Binding a sugar ABC transporter substrate-binding protein with a helical minibinder

The site on this Pseudomonadota sugar ABC transporter substrate-binding protein posed a problem of mixed chemistry. Aliphatic side chains and a tryptophan lay among acidic and basic residues, so the 94-residue binder had to cover greasy surface while accommodating the neighboring charges. Nothing was assayed, and all structures and binding effects were computed predictions.

Target sequence: MNGICKQWSTRIAAVGLALVMAGCSSNSYPPLESSIAKQPLTTDPDQYDYRVGPGDSLNIFVWRNPEVSQGVTVRPDGKITTPLVEDIPVSGLTSTEIARKIEEQLSVYIKEPIVTVLVGGFVGPYSEQVRIIGEASEPQALAYREDMTLLDVMISVGGLTEFADGNGASVVRIVDGEQKQYGIRIKDLIQGGDISANVNLLPGDIVIIPESWF

Starting design, the first running best: SEEERRENRLELQRLLLEAFQLFQKLEDGEDAAIEEFIDKARGFDFESEEEIEEFLAKMFFMLNKAKNLSPENEERLEELMDEVIERLRRFRRQ

Residues below belong to the binder unless identified as the target's.

1. The candidate with phenylalanine in place of Leu10, serine in place of Gln21 and alanine in place of Lys58 was predicted to underperform the running best. On helix 1, Phe10 covered target Ile36 and Ile195 as leucine had, but Ser21 lost glutamine's hydrogen bond to the backbone of target Ile190. On helix 3, Ala58 gave up the salt bridge to target Asp152 and only grazed target Ile155. The shortened side chains seemed the likelier cause.

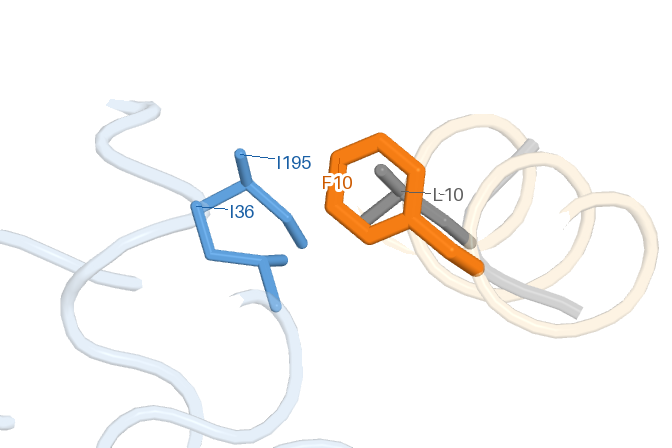
Phenylalanine (new, orange) in place of Leu10 (old, gray), beside target Ile36 and Ile195 (blue). Only one of the repeated predictions is pictured each time, with dashes for its possible hydrogen bonds; the description keeps to bonds found in a majority of the models.

2. Binding was modelled for methionine in place of Leu10, glutamine in place of Arg89 and leucine in place of Arg92, which together hurt it. Met10 no longer reached target Ile195. On helix 4, Gln89 rested against target Ile114, abandoning arginine's salt bridge and backbone hydrogen bond to target Glu112. Leu92 removed a repulsion from target Arg100 but also a salt bridge to target Glu103, suggesting a net loss of useful charge pairing.

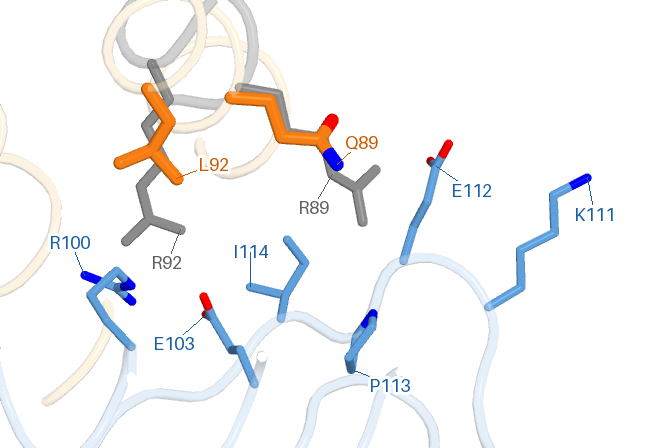
Glutamine in place of Arg89 and leucine in place of Arg92, with target Arg100, Glu103, Glu112 and Ile114.

3. Methionine in place of Phe61, phenylalanine in place of Leu63 and tyrosine in place of Arg92: a far worse predicted binder. Met61 kept target Ile155 and Ser156 but lost target Leu118, while Phe63 met target Trp63 as leucine had. Tyr92 traded the salt bridge to target Glu103 for packing and hydrogen bonding with target Arg100. Elsewhere, Arg93 parted from target Glu112 and Leu10 from target Ile195. Blame could not be assigned to one mutation.

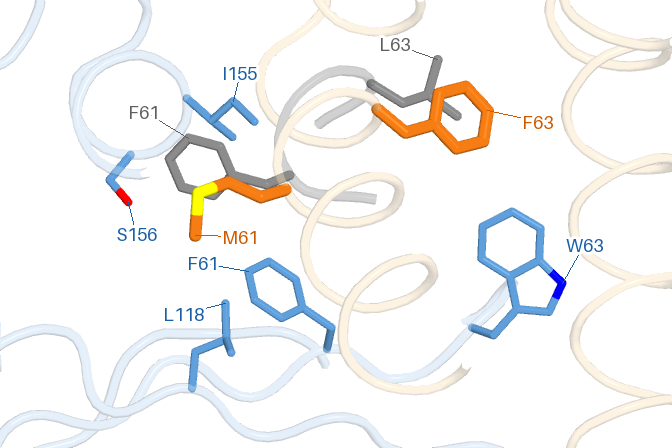
Methionine in place of Phe61 and phenylalanine in place of Leu63, with target Trp63, Leu118, Ile155 and Ser156.

4. The computed effect on affinity of aspartate in place of Glu53 and tyrosine in place of Ile85 was detrimental. Asp53, on helix 3, preserved the salt bridge to target Arg100 and added a hydrogen bond to target Thr96. Isoleucine had bridged target Trp63 and Ile114, whereas Tyr85 touched only the latter. Arg89 and Arg93 also lost contacts with target Glu112, so the bulky ring may have unsettled helix 4.

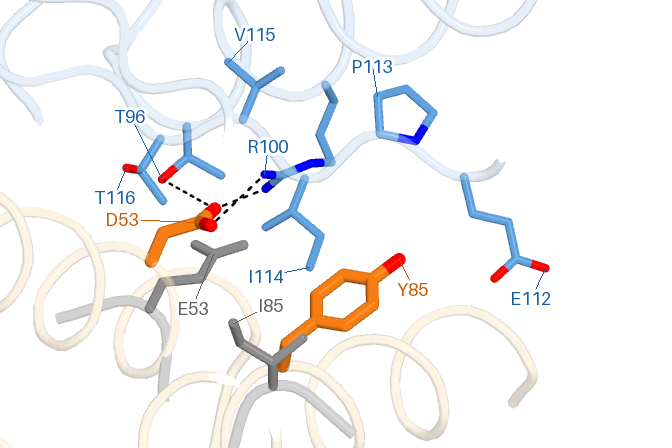
Tyrosine in place of Ile85 and aspartate in place of Glu53, with target Thr96, Arg100, Glu112 and Ile114.

5. In the candidate with phenylalanine in place of Leu17, lysine in place of Glu53 and alanine in place of Arg92, predicted binding was far weaker than in the running best. No reliable bound arrangement emerged, leaving only the old contacts as clues. Phenylalanine may have crowded leucine's seat among target Leu151, Leu189 and Gly193. Lysine put a positive charge where glutamate had paired with target Arg100, and alanine could not pair with target Glu103.

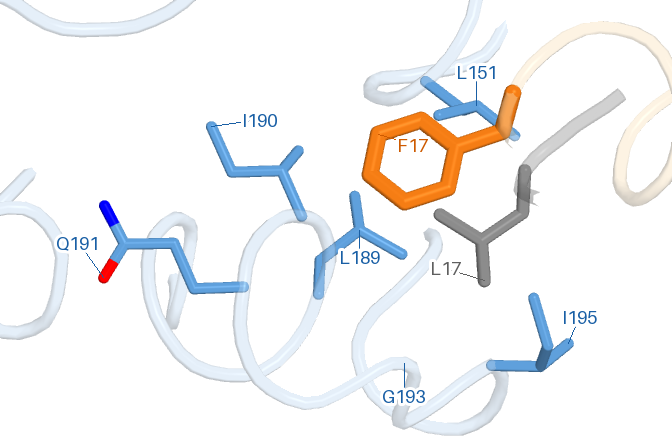
Phenylalanine in place of Leu17, with target Leu151, Leu189, Gly193 and Ile195.

6. Introducing asparagine in place of Leu16 and isoleucine in place of Leu17 was expected to lower binding. Position 16 only brushed target Leu151 in either form. Ile17 retained target Leu151 and Leu189 but shifted from target Gly193 to Ile195. Although Gln21 gained a hydrogen bond to the backbone of target Gln191, Arg9 lost its bond to the backbone of target Asp147, and Phe20 left target Gly158. Helix 1 appeared sensitive to side-chain shape.

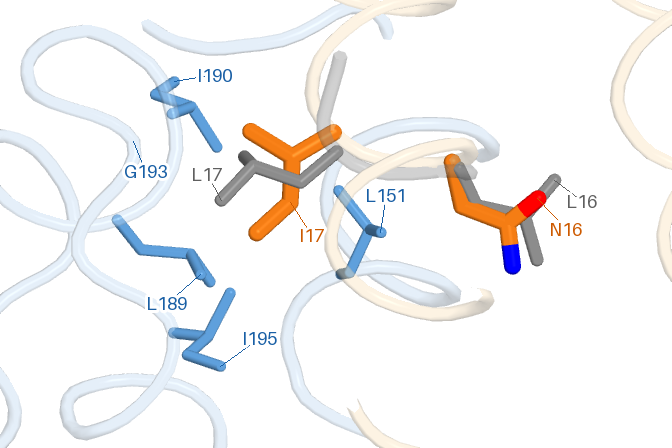
Isoleucine in place of Leu17 and asparagine in place of Leu16, with target Leu151, Leu189, Gly193 and Ile195.

7. The candidate with alanine in place of Leu10 and leucine in place of Lys58 fell short of the running best in predicted binding. Ala10 touched target Ile36 but not Ile195, which Gln13 now contacted. Leu58 preserved packing against target Ile155 without the salt bridge to target Asp152. Both candidates lacking Lys58 had fared worse, suggesting that its charge mattered, though both also altered position 10.

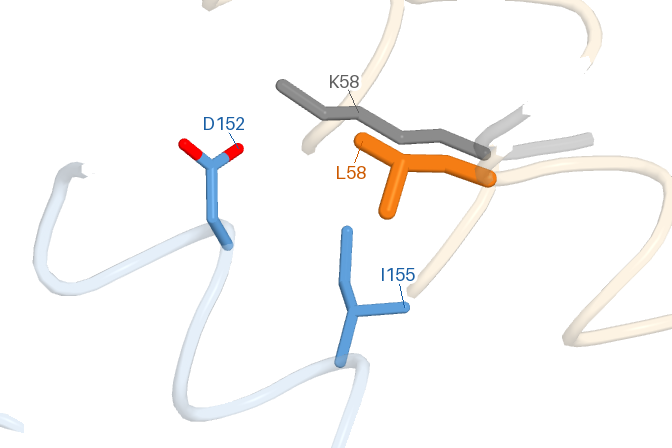
Leucine in place of Lys58, with target Asp152 and Ile155.

8. Binding was computed for asparagine in place of Phe20 and leucine in place of Asn64, which hurt it severely. The complex could not be modelled with confidence. Asn64, on helix 3, had scarcely met target Phe61, whereas Phe20 had spread across target Met154, Ile155, Gly158 and Ile190. Putting a small polar amide on that nonpolar patch was the more plausible cause.

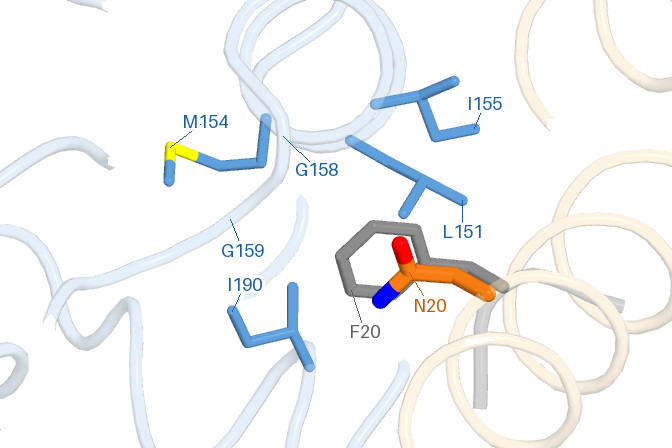
Asparagine in place of Phe20, with target Met154, Ile155, Gly158 and Ile190.

9. Glutamate in place of Ala57, phenylalanine in place of Leu63 and glutamine in place of Lys65: a better predicted binder. Alanine had hardly reached target Thr116, but Glu57 lay along target Thr116 and Leu118 and formed a salt bridge with target Arg145. Phe63 lost steady contact with target Trp63, and Gln65 dropped lysine's salt bridge to target Glu138, so the longer, acidic Glu57 probably supplied the gain. All three mutations were carried forward.

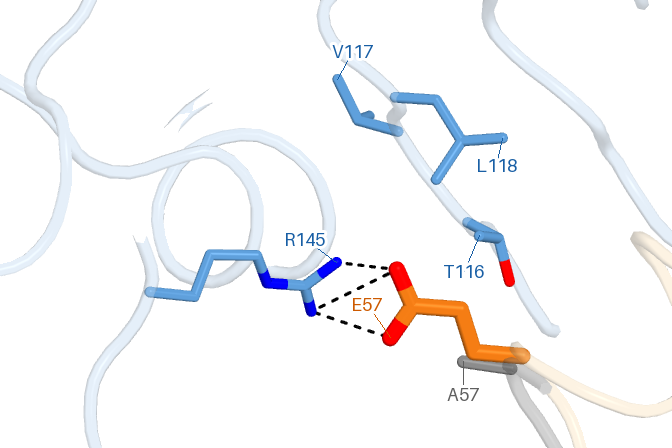
Glutamate in place of Ala57, with target Thr116, Leu118 and Arg145.

10. The expected effect on affinity of leucine in place of Asp82 and phenylalanine in place of Arg89 was strongly detrimental. Aspartate had hydrogen-bonded to target Trp63 and paired with target Arg64, while Leu82 merely leaned on the tryptophan. Phe89 exchanged arginine's hold on target Glu112 for packing against target Ile114. Glu78 also lost target Arg64, and Phe61 lost target Leu118. Nonpolar contact apparently could not replace the polar network along helix 4.

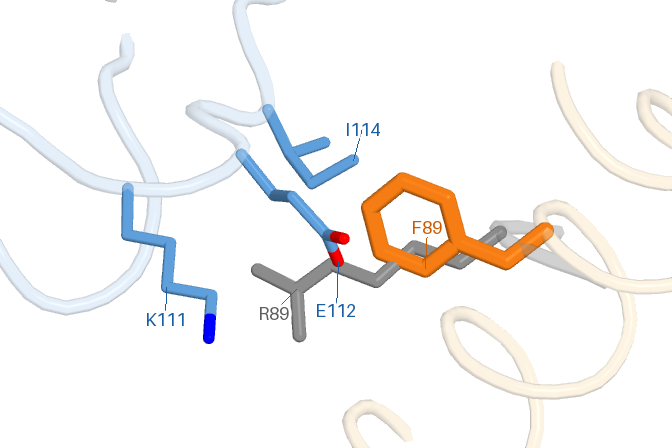
Phenylalanine in place of Arg89, with target Lys111, Glu112 and Ile114.

11. With glutamine in place of Glu54 and tryptophan in place of Glu57, the modelled association was weaker than in the running best. Gln54 removed a repulsion from target Asp152 but made no lasting contact. Trp57 still covered target Thr116 and Leu118 but could not form the salt bridge to target Arg145, which suggested that charge counted for more than bulk there. Arg9 and Gln13 also lost hydrogen bonds to target Asp147 and Thr149, respectively.

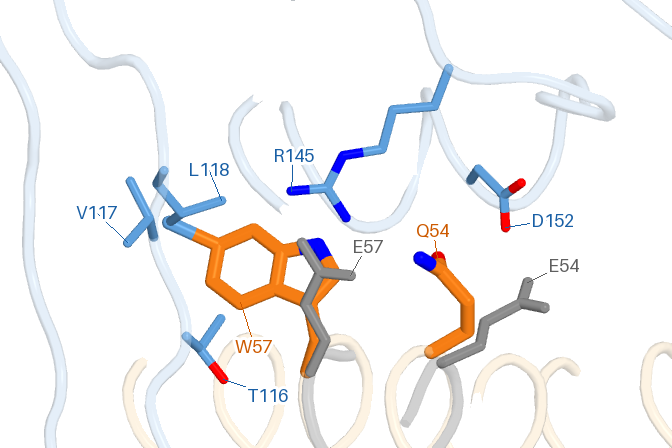
Tryptophan in place of Glu57 and glutamine in place of Glu54, with target Thr116, Leu118, Arg145 and Asp152.

12. Introducing glutamate in place of Leu10 and aspartate in place of Phe61 was predicted to lower binding sharply. No dependable binding geometry was found. Leucine had lain against target Ile36 and Ile195, and phenylalanine against target Leu118, Ile155 and Ser156. Burying carboxylates on these largely nonpolar surfaces would strip away their water without supplying a countercharge, a likely explanation.

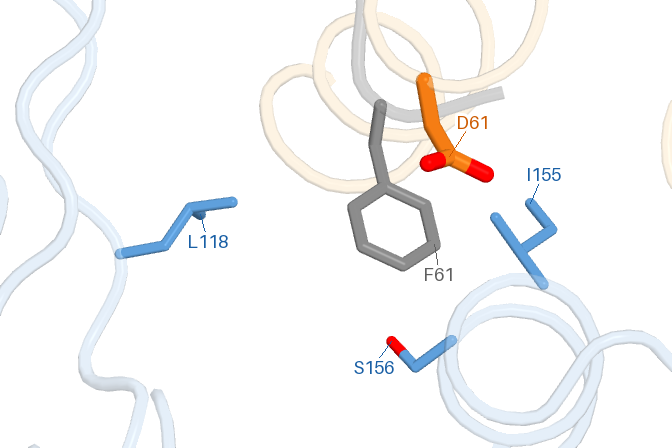
Aspartate in place of Phe61, laid onto the earlier design's pose, with target Leu118, Ile155 and Ser156.

13. The candidate with glutamine in place of Arg14 and methionine in place of Phe60 was predicted to outbind the running best. Gln14 only skimmed target Ile195, against which arginine had packed, and Met60 took over the contact with target Trp63. Gln13 gained packing against target Thr149, while Glu57 slipped off target Leu118. Flexible methionine may have fitted the tryptophan better, but the contacts did not clearly explain the gain. Both mutations were kept.

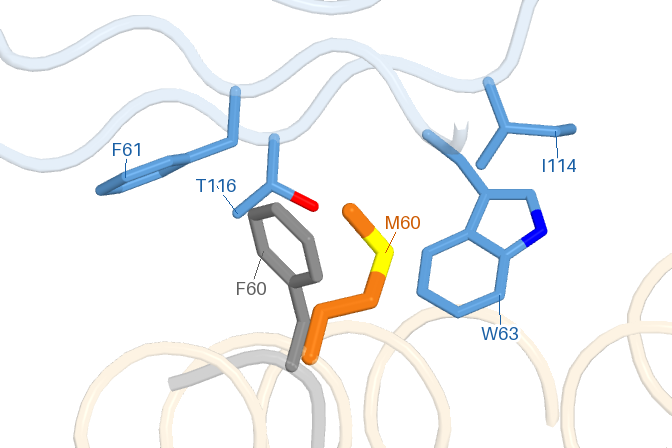
Methionine in place of Phe60, with target Phe61, Trp63, Ile114 and Thr116.

14. Binding was evaluated for proline in place of Glu57, aspartate in place of Glu78 and valine in place of Leu88, which were predicted to hurt it. Pro57 kept target Thr116 but lost the salt bridge to target Arg145, and may have strained helix 3. Asp78 exchanged packing against target Trp63 for a salt bridge to target Arg64. Position 88 remained marginal to target Ile114. Elsewhere, Arg9 lost target Asp152 and Gln13 lost target Thr149.

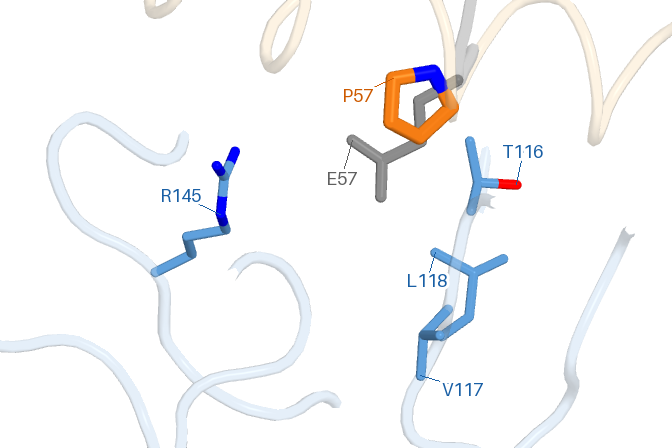
Proline in place of Glu57, with target Thr116, Leu118 and Arg145.

15. Isoleucine in place of Phe61 and arginine in place of Glu74: an improvement in predicted binding. Position 74, on helix 4, made no steady contact in either form. Ile61 let go of target Ser156 but held both target Leu118 and Ile155, which methionine had not managed. Phe20 newly reached target Gly159, Glu53 packed against target Arg100, and Gln65 hydrogen-bonded to the backbone of target Ile155. The compact isoleucine perhaps allowed closer seating. Both mutations were retained.

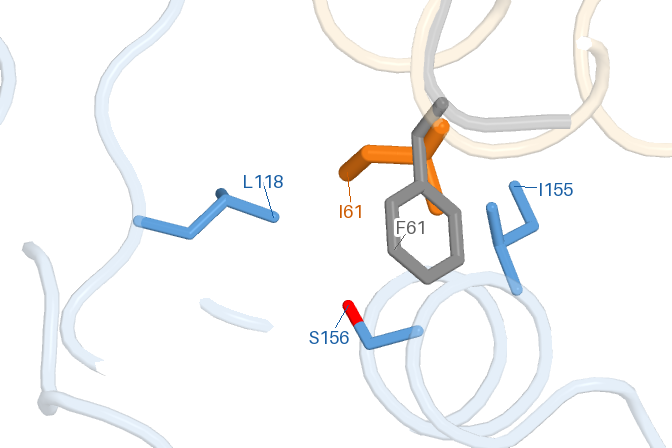
Isoleucine in place of Phe61, with target Leu118, Ile155 and Ser156.

Candidate 15 was the overall best, predicted to bind far better than the start through a confidently modelled interface. It carried Gln14, Glu57, Met60, Ile61, Phe63, Gln65 and Arg74.

Final design: SEEERRENRLELQQLLLEAFQLFQKLEDGEDAAIEEFIDKARGFDFESEEEIEEFLEKMMIMFNQAKNLSPENRERLEELMDEVIERLRRFRRQ

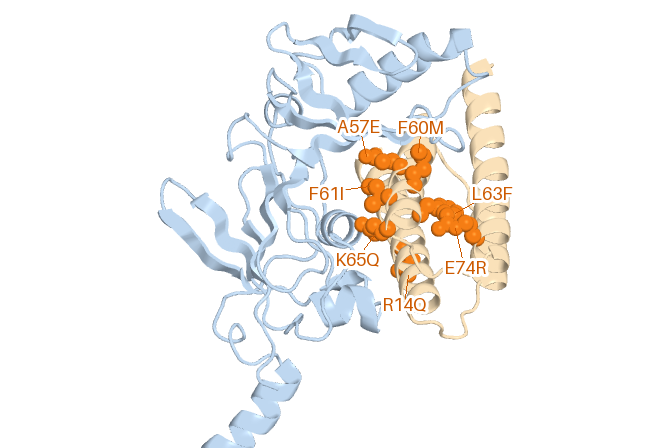
The final complex, with the target pale blue, the binder pale orange and side chains that differ from the start as orange spheres.

No mutation was tried alone, so the preferences remained inferences. The predictions favored well-fitted nonpolar side chains: Leu10 against target Ile36 and Ile195, Leu17 against target Leu151 and Leu189, Phe20 over target Met154 and Ile190, Ile61 between target Leu118 and Ile155, and Met60 and Ile85 against target Trp63.

Around these, they favored complementary charges: acids at 53, 57 and 82 for target Arg100, Arg145 and Arg64, and bases at 58, 89 and 92 for target Asp152, Glu112 and Glu103. Glutamines at 21 and 65 supplied hydrogen bonds to the target backbone. The predictions argued against polar or charged groups at 10, 20 and 61, aromatic bulk at 17 and 85, charge reversal at 53, and trading these salt bridges for nonpolar contact.